Scientist: How does a binder grip a surface where hydrophobic side chains lie among charges and hydroxyls? Covering the greasy parts can strip water from polar groups, which then need new partners. That is the problem at this site on L-threonylcarbamoyladenylate synthase.

The target sequence is: MSSEGKKMNFQTRLTAKILNLGGVVSMPTDTIQGLTCLPKYEASIQKMVQLKRRSTAKGIILLASDIRLLTAFVQEPNLLVKIQQQPYPTTYLLKANPNVSTLITGEFDTVAVRISDNPLIADLCKKCNSALLSTSANISGKQGANNSLKLNIDFQQQLDYILTPKRDNSQASRIINLHTGERLR

The starting nanobody is: QVQLVESGGGLVQAGGSLRLSCAASGFTFSTLPFGWYRQAPGKQRELVAAIMSDGSTKYADFVEGRFTISRGNAKNTVYLQMNSLSVEDTAVYYCATRAIDEGGDLEMYWGQGTQVTVSS

In silico complex, binder last:
């Protein structure tokens, strides 16, 4: 195993440990550099929203490597089998279970879910045994960042860990209402 | 793109009724949730009512029983029937929906609003 591979394995294990302790981290995703925390830590979700000055009406996207990590969030989990892997990131809107935090659903009774085969996302989902909450790494209304210096400036050193990409793989996500199958964008 | 245009506001006497309309232009009206919000001068914008794509609704405590949200999918329009209006209902009323922005994150989309003024 190369020294770069050993560093990535250590950084990923550390990221998972921080997430499991309720940390808010910045990491690359299948779209852009994001802020991430685990859905079970309400205080972490609140911190992430506050750092971004994000409106709670918006809700937050759930990233998962496996649809089984999403069943607790969705009122009709059998619809998750209809999610199709796409060559680019795709976000689905599904009716939320009533017990899902309003920090996740926002003002509407839906969760936004995205399935990803990105290796970092898959490894963290496995190590955390959880879907990941994800939002863009920017203050609301401002340009996002993808390096440690700018991220620490933007968030005033309040992130619990920063993992930056070696390669930028940015794409806009598509929205499909899974109930109807219609593309929303 | 989603575009939301509210109409139906105006001046009404207390105890009266108004019906607000929100015309949505864009692809997939039938699959989007919609909400009516209001903002009185000097106050924060607050949810009044929401309607999901399956027709289910929710209402703020202060308006339950007096207002009815509905959707006409054939006309791509969301409605708010407002009955038994009082002076406290005076506000700008906004239609809203939620979609993914260009950065792949969730964002709220708003119309420009319609004024409702209730005189005593």
């Amino acid at each position: 195993m190369s020294s770069e591979g050993k560093k990535m394995n250590f950084q990923t294990r550390l990221t998972a440990k921080i997430l499991n302790l309720g940390g808010v981290v910045s990491m690359p995703t299948d779209t852009i550099q994001g802020l991430t925390c685990l859905p079970k830590y309400e205080a972490s979700i609140q911190k992430m929203v506050q750092l971004k000055r994000r409106s709670t009406a918006k809700g937050i996207i759930l990233l998962a490597s496996d649809i089984r990590l999403l069943t607790a969030f969705v009122q009709e989990p059998n619809l998750l089998v209809k999610i199709q892997q796409q060559p680019y990131p795709t976000t689905y809107l599904l009716k939320a279970n009533p017990n899902v935090s309003t920090l996740i659903t926002g003002e509407f009774d839906t969760v936004a879910v995205r399935i990803s085969d990105n290796p970092l996302i898959a490894d963290l989902c496995k190590k955390c045994n959880s879907a990941l909450l994800s939002t863009s790494a920017n203050i609301s209304g401002k340009q996002g960042a993808n390096n440690s210096l700018k991220l620490n400036i933007d968030f005033q050193q309040q992130l619990d860990y920063i993992l930056t990409p070696k390669r930028d793989n940015s794409q806009a996500s598509r929205i499909i209402n899974l109930h109807t199958g219609e593309r929303l964008r | 793109q989603v575009q939301l245009v509210e109409s139906g506001g105006g001046l009404v006497q207390a105890g009266g009724s108004l019906r607000l309309s929100c015309a949505a232009s864009g692809f997939t009206f039938s699959t989007l949730p919609f909400g009516w919000y209001r903002q009185a001068p000097g106050k924060q914008r607050e949810l009044v009512a929401a309607i999901m794509s399956d027709g289910s609704t929710k209402y703020a405590d202060f308006v339950e029983g007096r207002f009815t949200i509905s959707r006409g999918n054939a006309k791509n329009t969301v409605y708010l029937q407002m009955n038994s209006l009082s002076v406290e209902d005076t506000a700008v009323y906004y239609c809203a929906t939620r979609a993914i922005d260009e950065g792949g994150d969730l964002e709220m989309y708003w119309g420009q609003g319609t004024q409702v003024t209730v005189s005593s």

Colleague: The structures and outcomes here all come from a predictive model rather than measurement, so real binding may differ. Residues are numbered sequentially along each chain, not by an antibody scheme.

Scientist: What do Asp105Trp and Leu106Ile do in the binder's CDR3 loop?

Colleague: Predicted binding hardly changes, so the starting design remains the current lead. Asp105 forms a salt bridge with target Arg54 and hydrogen bonds with Thr135 and Ser136. Tryptophan trades these for a hydrogen bond to target Thr31 and broader packing that takes in Ile32, Ile61 and Ser134, perhaps an even exchange. Ile106 keeps leucine's neighbours and adds a backbone hydrogen bond to target Lys58.

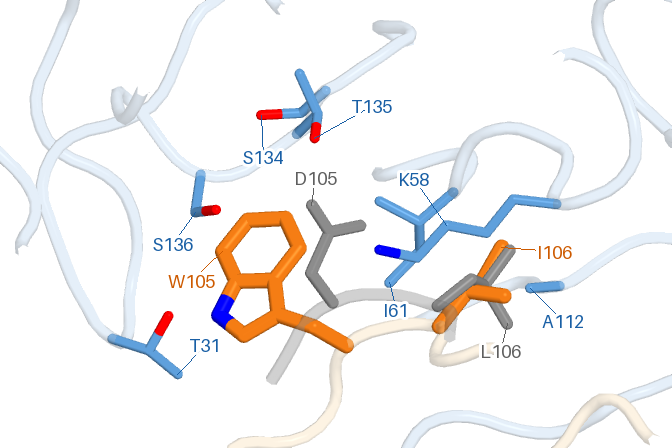
Asp105Trp and Leu106Ile, with old side chains gray, new ones orange, and target residues including Thr31, Lys58, Ile61 and Ser136 blue. These views use one predicted model apiece and draw its polar contacts as dashes; a bond that most other predictions lack is treated as absent in the text.

Scientist: And Ile100Glu, in the same loop?

Colleague: It performs about the same in silico and is not kept. Isoleucine rests against target Ile61, Thr91 and Ile175, whereas glutamate hydrogen-bonds to Thr91 and pairs with Arg114. The polar gains seem only to repay the lost packing.

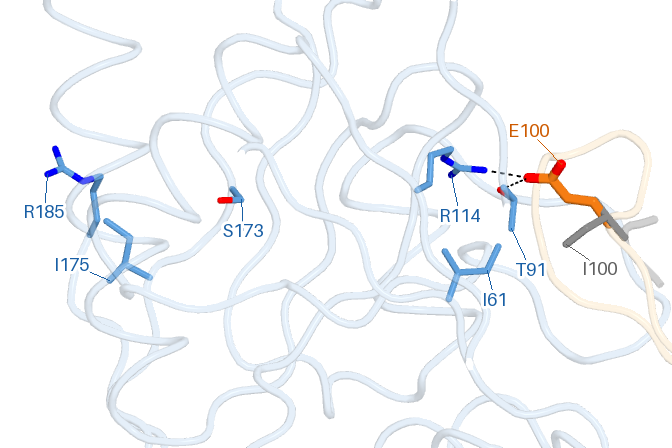
Ile100Glu among target Ile61, Thr91, Arg114 and Ile175.

Scientist: What about Thr31Ile in CDR1 with Met108Thr in CDR3?

Colleague: That variant is predicted to bind far worse. In the current lead, binder Thr31 touches target Glu182, and Met108 lies against target Ala57 and Phe108. The variant cannot be placed reliably on the target. Threonine may be too short to replace methionine, but either mutation could be responsible.

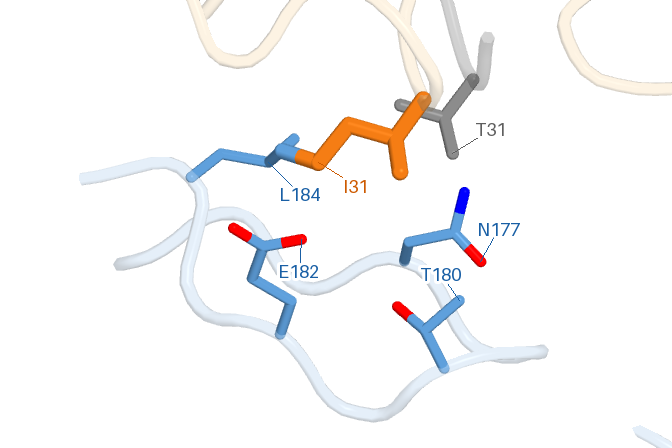
Thr31Ile near target Thr180, Glu182 and Leu184.

Scientist: How does Pro33Ser fare in CDR1?

Colleague: It leaves predicted binding essentially unchanged, and proline stays. Both residues contact target Phe108, suggesting that the proline ring is dispensable.

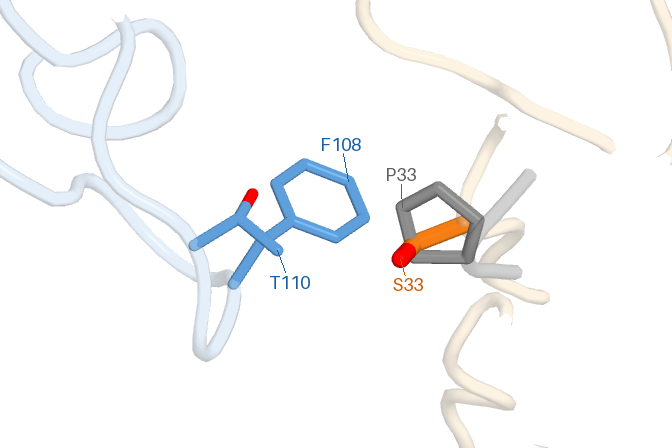
Pro33Ser beside target Phe108 and Thr110.

Scientist: Suppose CDR3 takes Asp101Lys and Gly104Glu.

Colleague: The computed result is level with the current lead, which stands. Asp101's backbone hydrogen bond to target Arg185 disappears, and lysine finds no lasting partner. Glu104, like the glycine, only grazes target Ile61 and Arg114. Both positions appear peripheral.

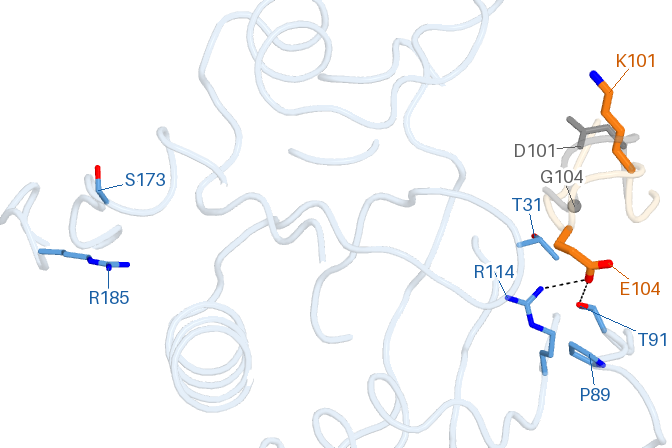
Asp101Lys and Gly104Glu with target Thr91, Arg114 and Arg185.

Scientist: What does Pro33Phe do?

Colleague: It is predicted to weaken binding. Phenylalanine still meets target Phe108, but other packing is lost: binder Met52 with target Phe108, binder Arg98 with target Lys58, and binder Met108 with target Ala57. The bulky ring probably crowds its neighbours out of position.

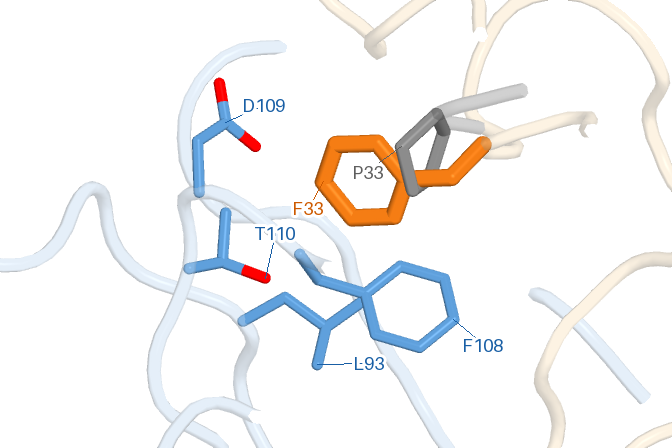
Pro33Phe with target Leu93, Phe108, Asp109 and Thr110.

Scientist: And Pro33Lys together with Met108Thr?

Colleague: The pair underperforms badly in silico. Both original residues lean on target Phe108, and no dependable bound arrangement emerges after the change. Met108Thr is a repeat suspect, though the lysine's own effect is unknown.

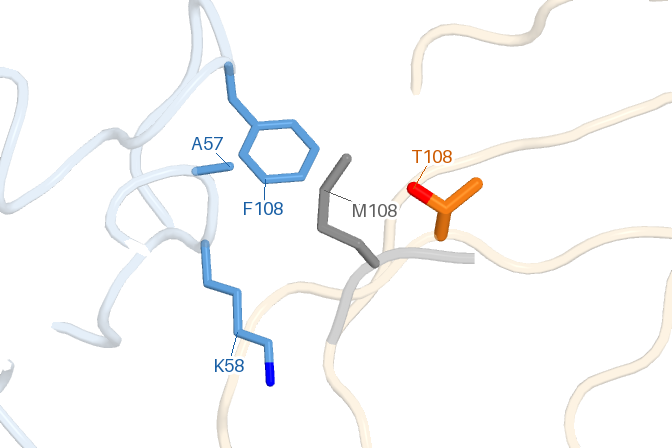
Met108Thr beside target Ala57, Lys58 and Phe108.

Scientist: What if Gly104Asn accompanies Met108Thr?

Colleague: Predicted binding is again far weaker, with the nanobody's placement uncertain. Gly104 makes only glancing contact and tolerates glutamate in another variant. All three variants carrying Met108Thr fare very poorly, which suggests that methionine's long, flexible reach to target Phe108 matters, although the mutation never appears alone.

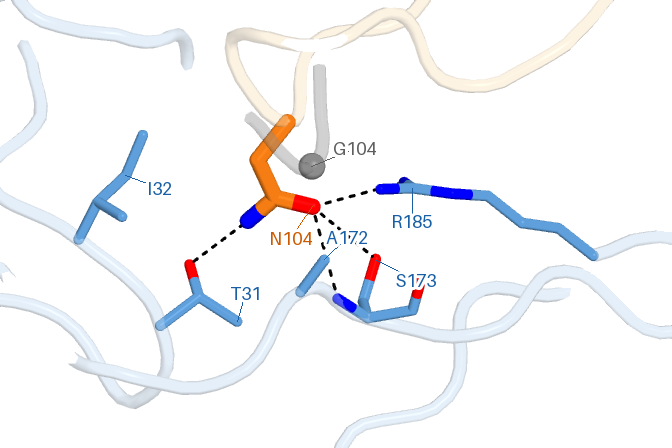
Gly104Asn near target Thr31, Ile32 and Ser173.

Scientist: How about Thr31Ile with Gly103Ser in CDR3?

Colleague: This variant outperforms the starting design in silico and becomes the current lead. Binder residue 31 shifts from target Glu182 to Thr180, whose methyl group may suit isoleucine. Gly103 skims target Ile32, and serine also brushes target Thr31 and Ser136. These small changes don't reveal which mutation helps, but they make Thr31Ile a less likely cause of the earlier large loss.

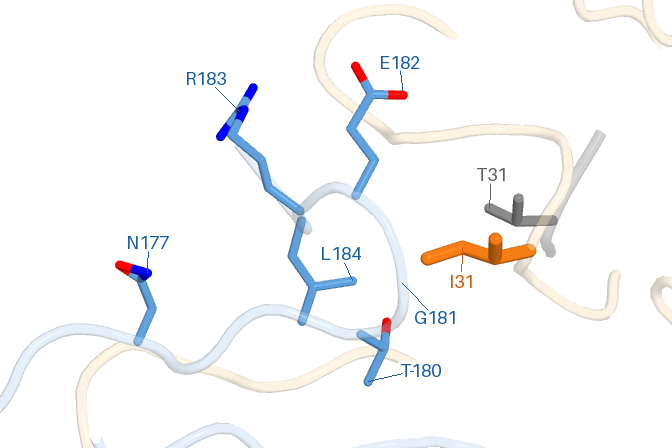
Thr31Ile with target Thr180, Glu182 and Arg183.

Scientist: From there, what do Ile31Val and the CDR2 mutation Ser53Tyr do?

Colleague: They are predicted to strengthen binding, and both carry forward. Ser53 has no stable partner, while tyrosine spreads across target Leu93, Lys95, Thr110 and Thr180 through Glu182, and hydrogen-bonds to the Lys95 backbone. A ring tipped with a hydroxyl suits such a mixed surface. Val31 keeps target Thr180 and adds Arg183, and binder Ser103 settles against target Ile32. Tyrosine's new contacts are suggestive, but its share isn't isolated.

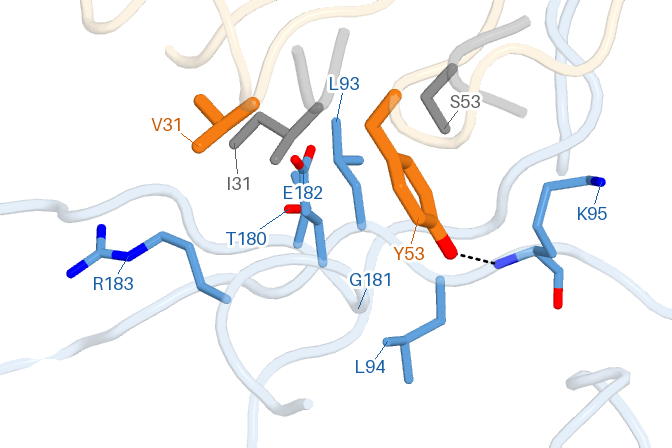
Ser53Tyr and Ile31Val with target Leu93, Lys95, Thr180 and Arg183.

Scientist: What happens with Pro33Glu?

Colleague: The variant is predicted to bind better and takes over as the current lead. Glutamate retains target Phe108, adds contact with Leu93 and Thr110, and hydrogen-bonds to Thr110, although binder Met108 loses target Ala57. A slender chain with a polar tip plausibly reaches further than serine without phenylalanine's crowding, though those mutations were made before Tyr53 was present.

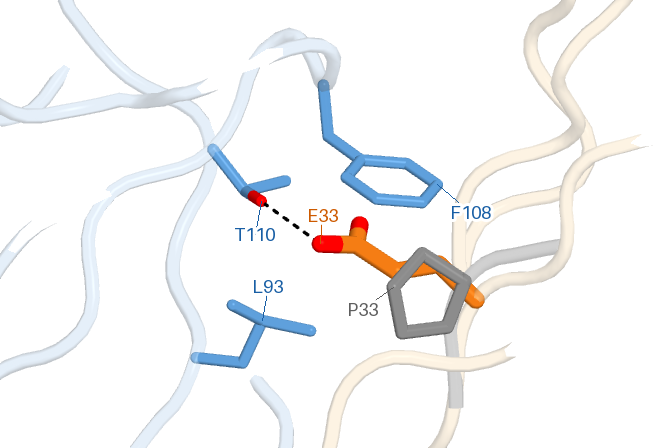
Pro33Glu beside target Leu93, Phe108 and Thr110.

Scientist: Consider Phe34Leu in CDR1 and Asp54Gln in CDR2.

Colleague: Together they are predicted to weaken binding greatly. Residue 34 only skims target Phe108 either way. Asp54, however, forms a salt bridge with target Lys95, which neutral glutamine cannot replace, and binder Tyr53 also loses its packing against target Leu93, Leu94 and Lys95. The charge pair may steady CDR2, although Leu34 could also disturb the nanobody's own structure.

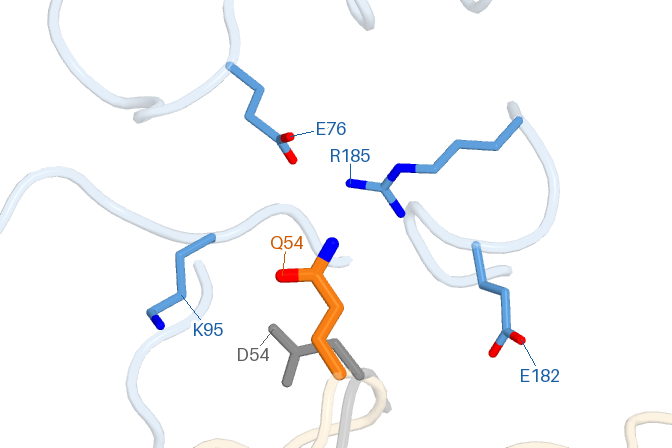
Asp54Gln near target Glu76, Lys95 and Arg185.

Scientist: And Phe34Tyr with Glu102Met in CDR3?

Colleague: No real difference is predicted, so neither is adopted. Tyr34 remains at the fringe of target Phe108. Glu102 has no consistent contact, and methionine merely grazes target Ile176, probably burying too little surface to help.

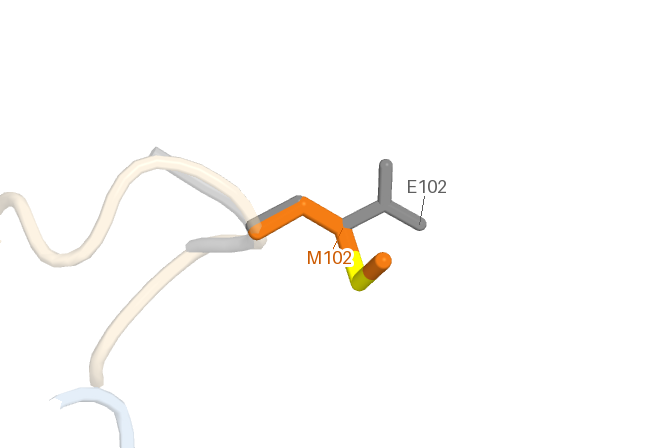
Glu102Met, with no target residue close enough to be drawn.

Scientist: What comes of Leu106Val and Glu107Ser in CDR3?

Colleague: They underperform the current lead in silico. Leucine fits against target Gly59, Ile60, Ile61 and Ala112. The shorter valine keeps a backbone hydrogen bond to target Arg54 but rests only against Lys58 and Ile61. Serine gives up binder Glu107's salt bridge to target Lys58. Either loss could explain the result, despite an added hydrogen bond from binder Arg98 to the target's Thr110 backbone.

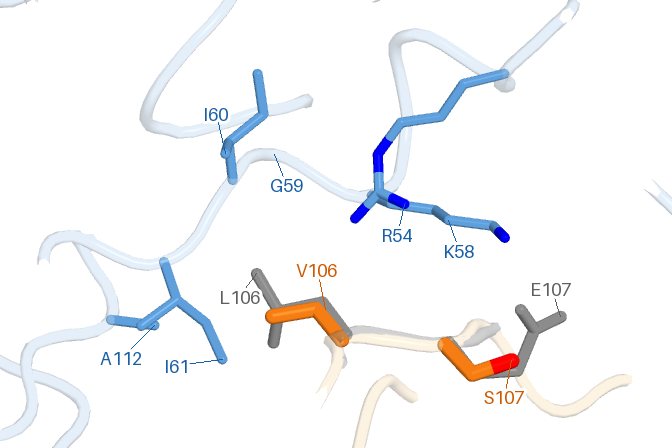
Leu106Val and Glu107Ser with target Arg54, Lys58, Ile61 and Ala112.

Scientist: How do Met52Ser in CDR2 and Asp105Glu compare?

Colleague: That combination is predicted to bind worse. Methionine covers target Phe108, Asp109 and Thr110, whereas serine offers just a hydrogen bond to Asp109. Binder Ser56 also bonds to that aspartate, but binder Lys58 loses its salt bridge to it and binder Glu33 comes close enough to repel it. Binder Tyr53 slips off target Leu94. Glu105 preserves the bridge to target Arg54 but engages Ser136 less fully, so the cost may be shared.

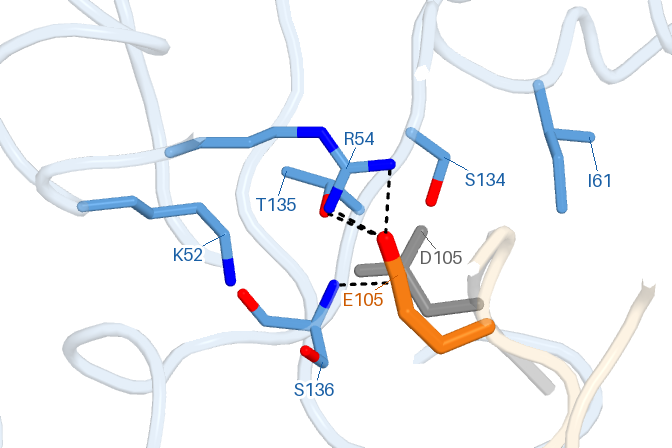
Asp105Glu with target Arg54, Thr135 and Ser136.

Scientist: What about Glu33Asn with Tyr53Leu?

Colleague: Modelled binding is much weaker. Asparagine keeps target Phe108 and the hydrogen bond to Thr110, but loses the packing with Leu93 and Thr110. Leucine contacts only target Leu93, lacking tyrosine's breadth and its bond to the Lys95 backbone. Both replacements are shorter and probably leave this patch poorly covered.

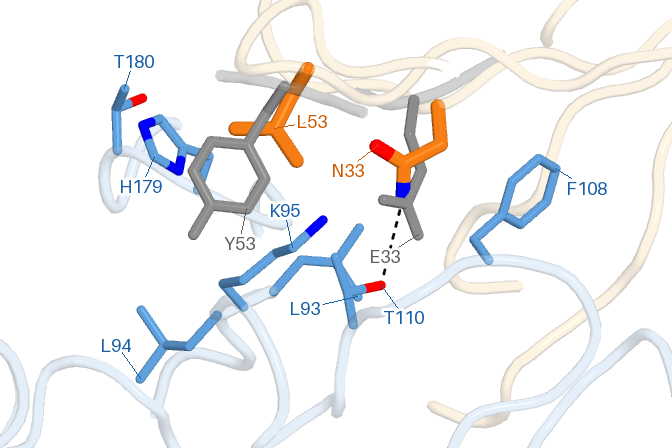
Glu33Asn and Tyr53Leu with target Leu93, Lys95, Phe108 and Thr110.

Scientist: And Arg98Leu with Leu106Ile, both in CDR3?

Colleague: This variant underperforms in silico. Ile106 reproduces leucine's contacts, which points toward position 98. Leu98 still touches target Lys58 and Phe108, but cannot make arginine's hydrogen bonds to target Thr110 and the backbones of Lys58 and Thr105. Binder Glu33 also leaves target Leu93 and Thr110, bonding to the Asp109 backbone near that residue's negative charge. Arginine may therefore help position its neighbour too.

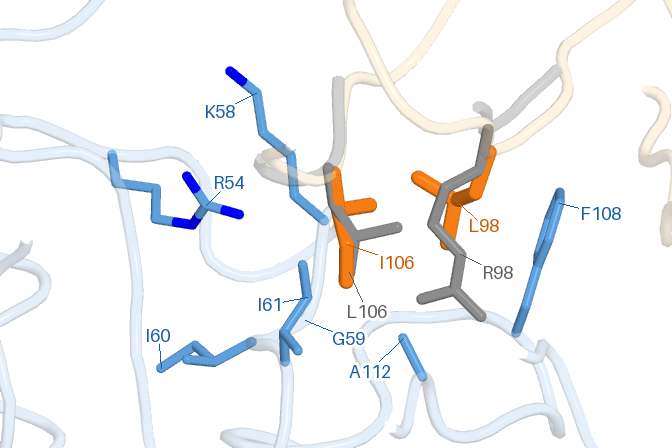
Arg98Leu and Leu106Ile with target Lys58, Ile61, Phe108 and Ala112.

Scientist: Which design comes out best overall?

Colleague: The one carrying Thr31Val, Pro33Glu, Ser53Tyr and Gly103Ser. It is predicted to bind far better than the starting nanobody, and its interface is modelled with confidence.

Its sequence is: QVQLVESGGGLVQAGGSLRLSCAASGFTFSVLEFGWYRQAPGKQRELVAAIMYDGSTKYADFVEGRFTISRGNAKNTVYLQMNSLSVEDTAVYYCATRAIDESGDLEMYWGQGTQVTVSS

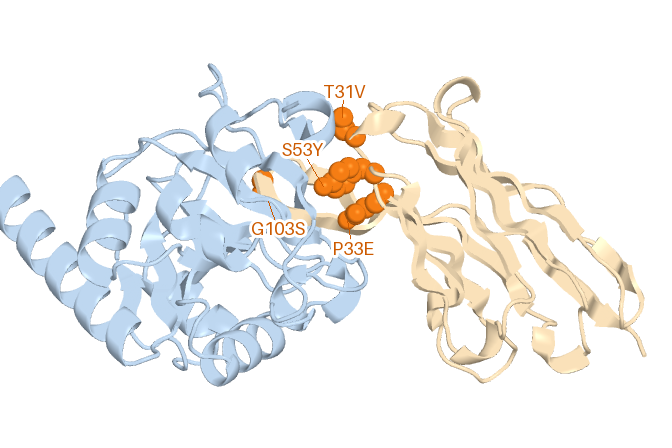
The whole final complex, with the target pale blue, the binder pale orange, and side chains that differ from the start as orange spheres.

Scientist: So what does this target want from a binder?

Colleague: The predictions favor surrounding target Phe108 with long, flexible side chains: binder Glu33, Met52, Arg98 and Met108, with the glutamate and arginine also supplying hydrogen bonds. Nearby, they favor a broad aromatic that can hydrogen-bond at binder position 53, over target Leu93 and Lys95, and a branched hydrophobic residue at 31, against target Thr180. Leucine or isoleucine at binder 106 fits around target Ile61. Binder Asp54, Asp105 and Glu107 pair with target Lys95, Arg54 and Lys58 respectively, though packing can apparently substitute at 105.

The predictions argue against a bulky ring at 33, shortening 52, 53, 106 or 108, and removing the charges at 54, 98 or 107. Of those warnings, only the one at 33 rests on a single mutation. Overall, they favor side chains long enough to cover the target's hydrophobic patches while giving its polar groups a partner.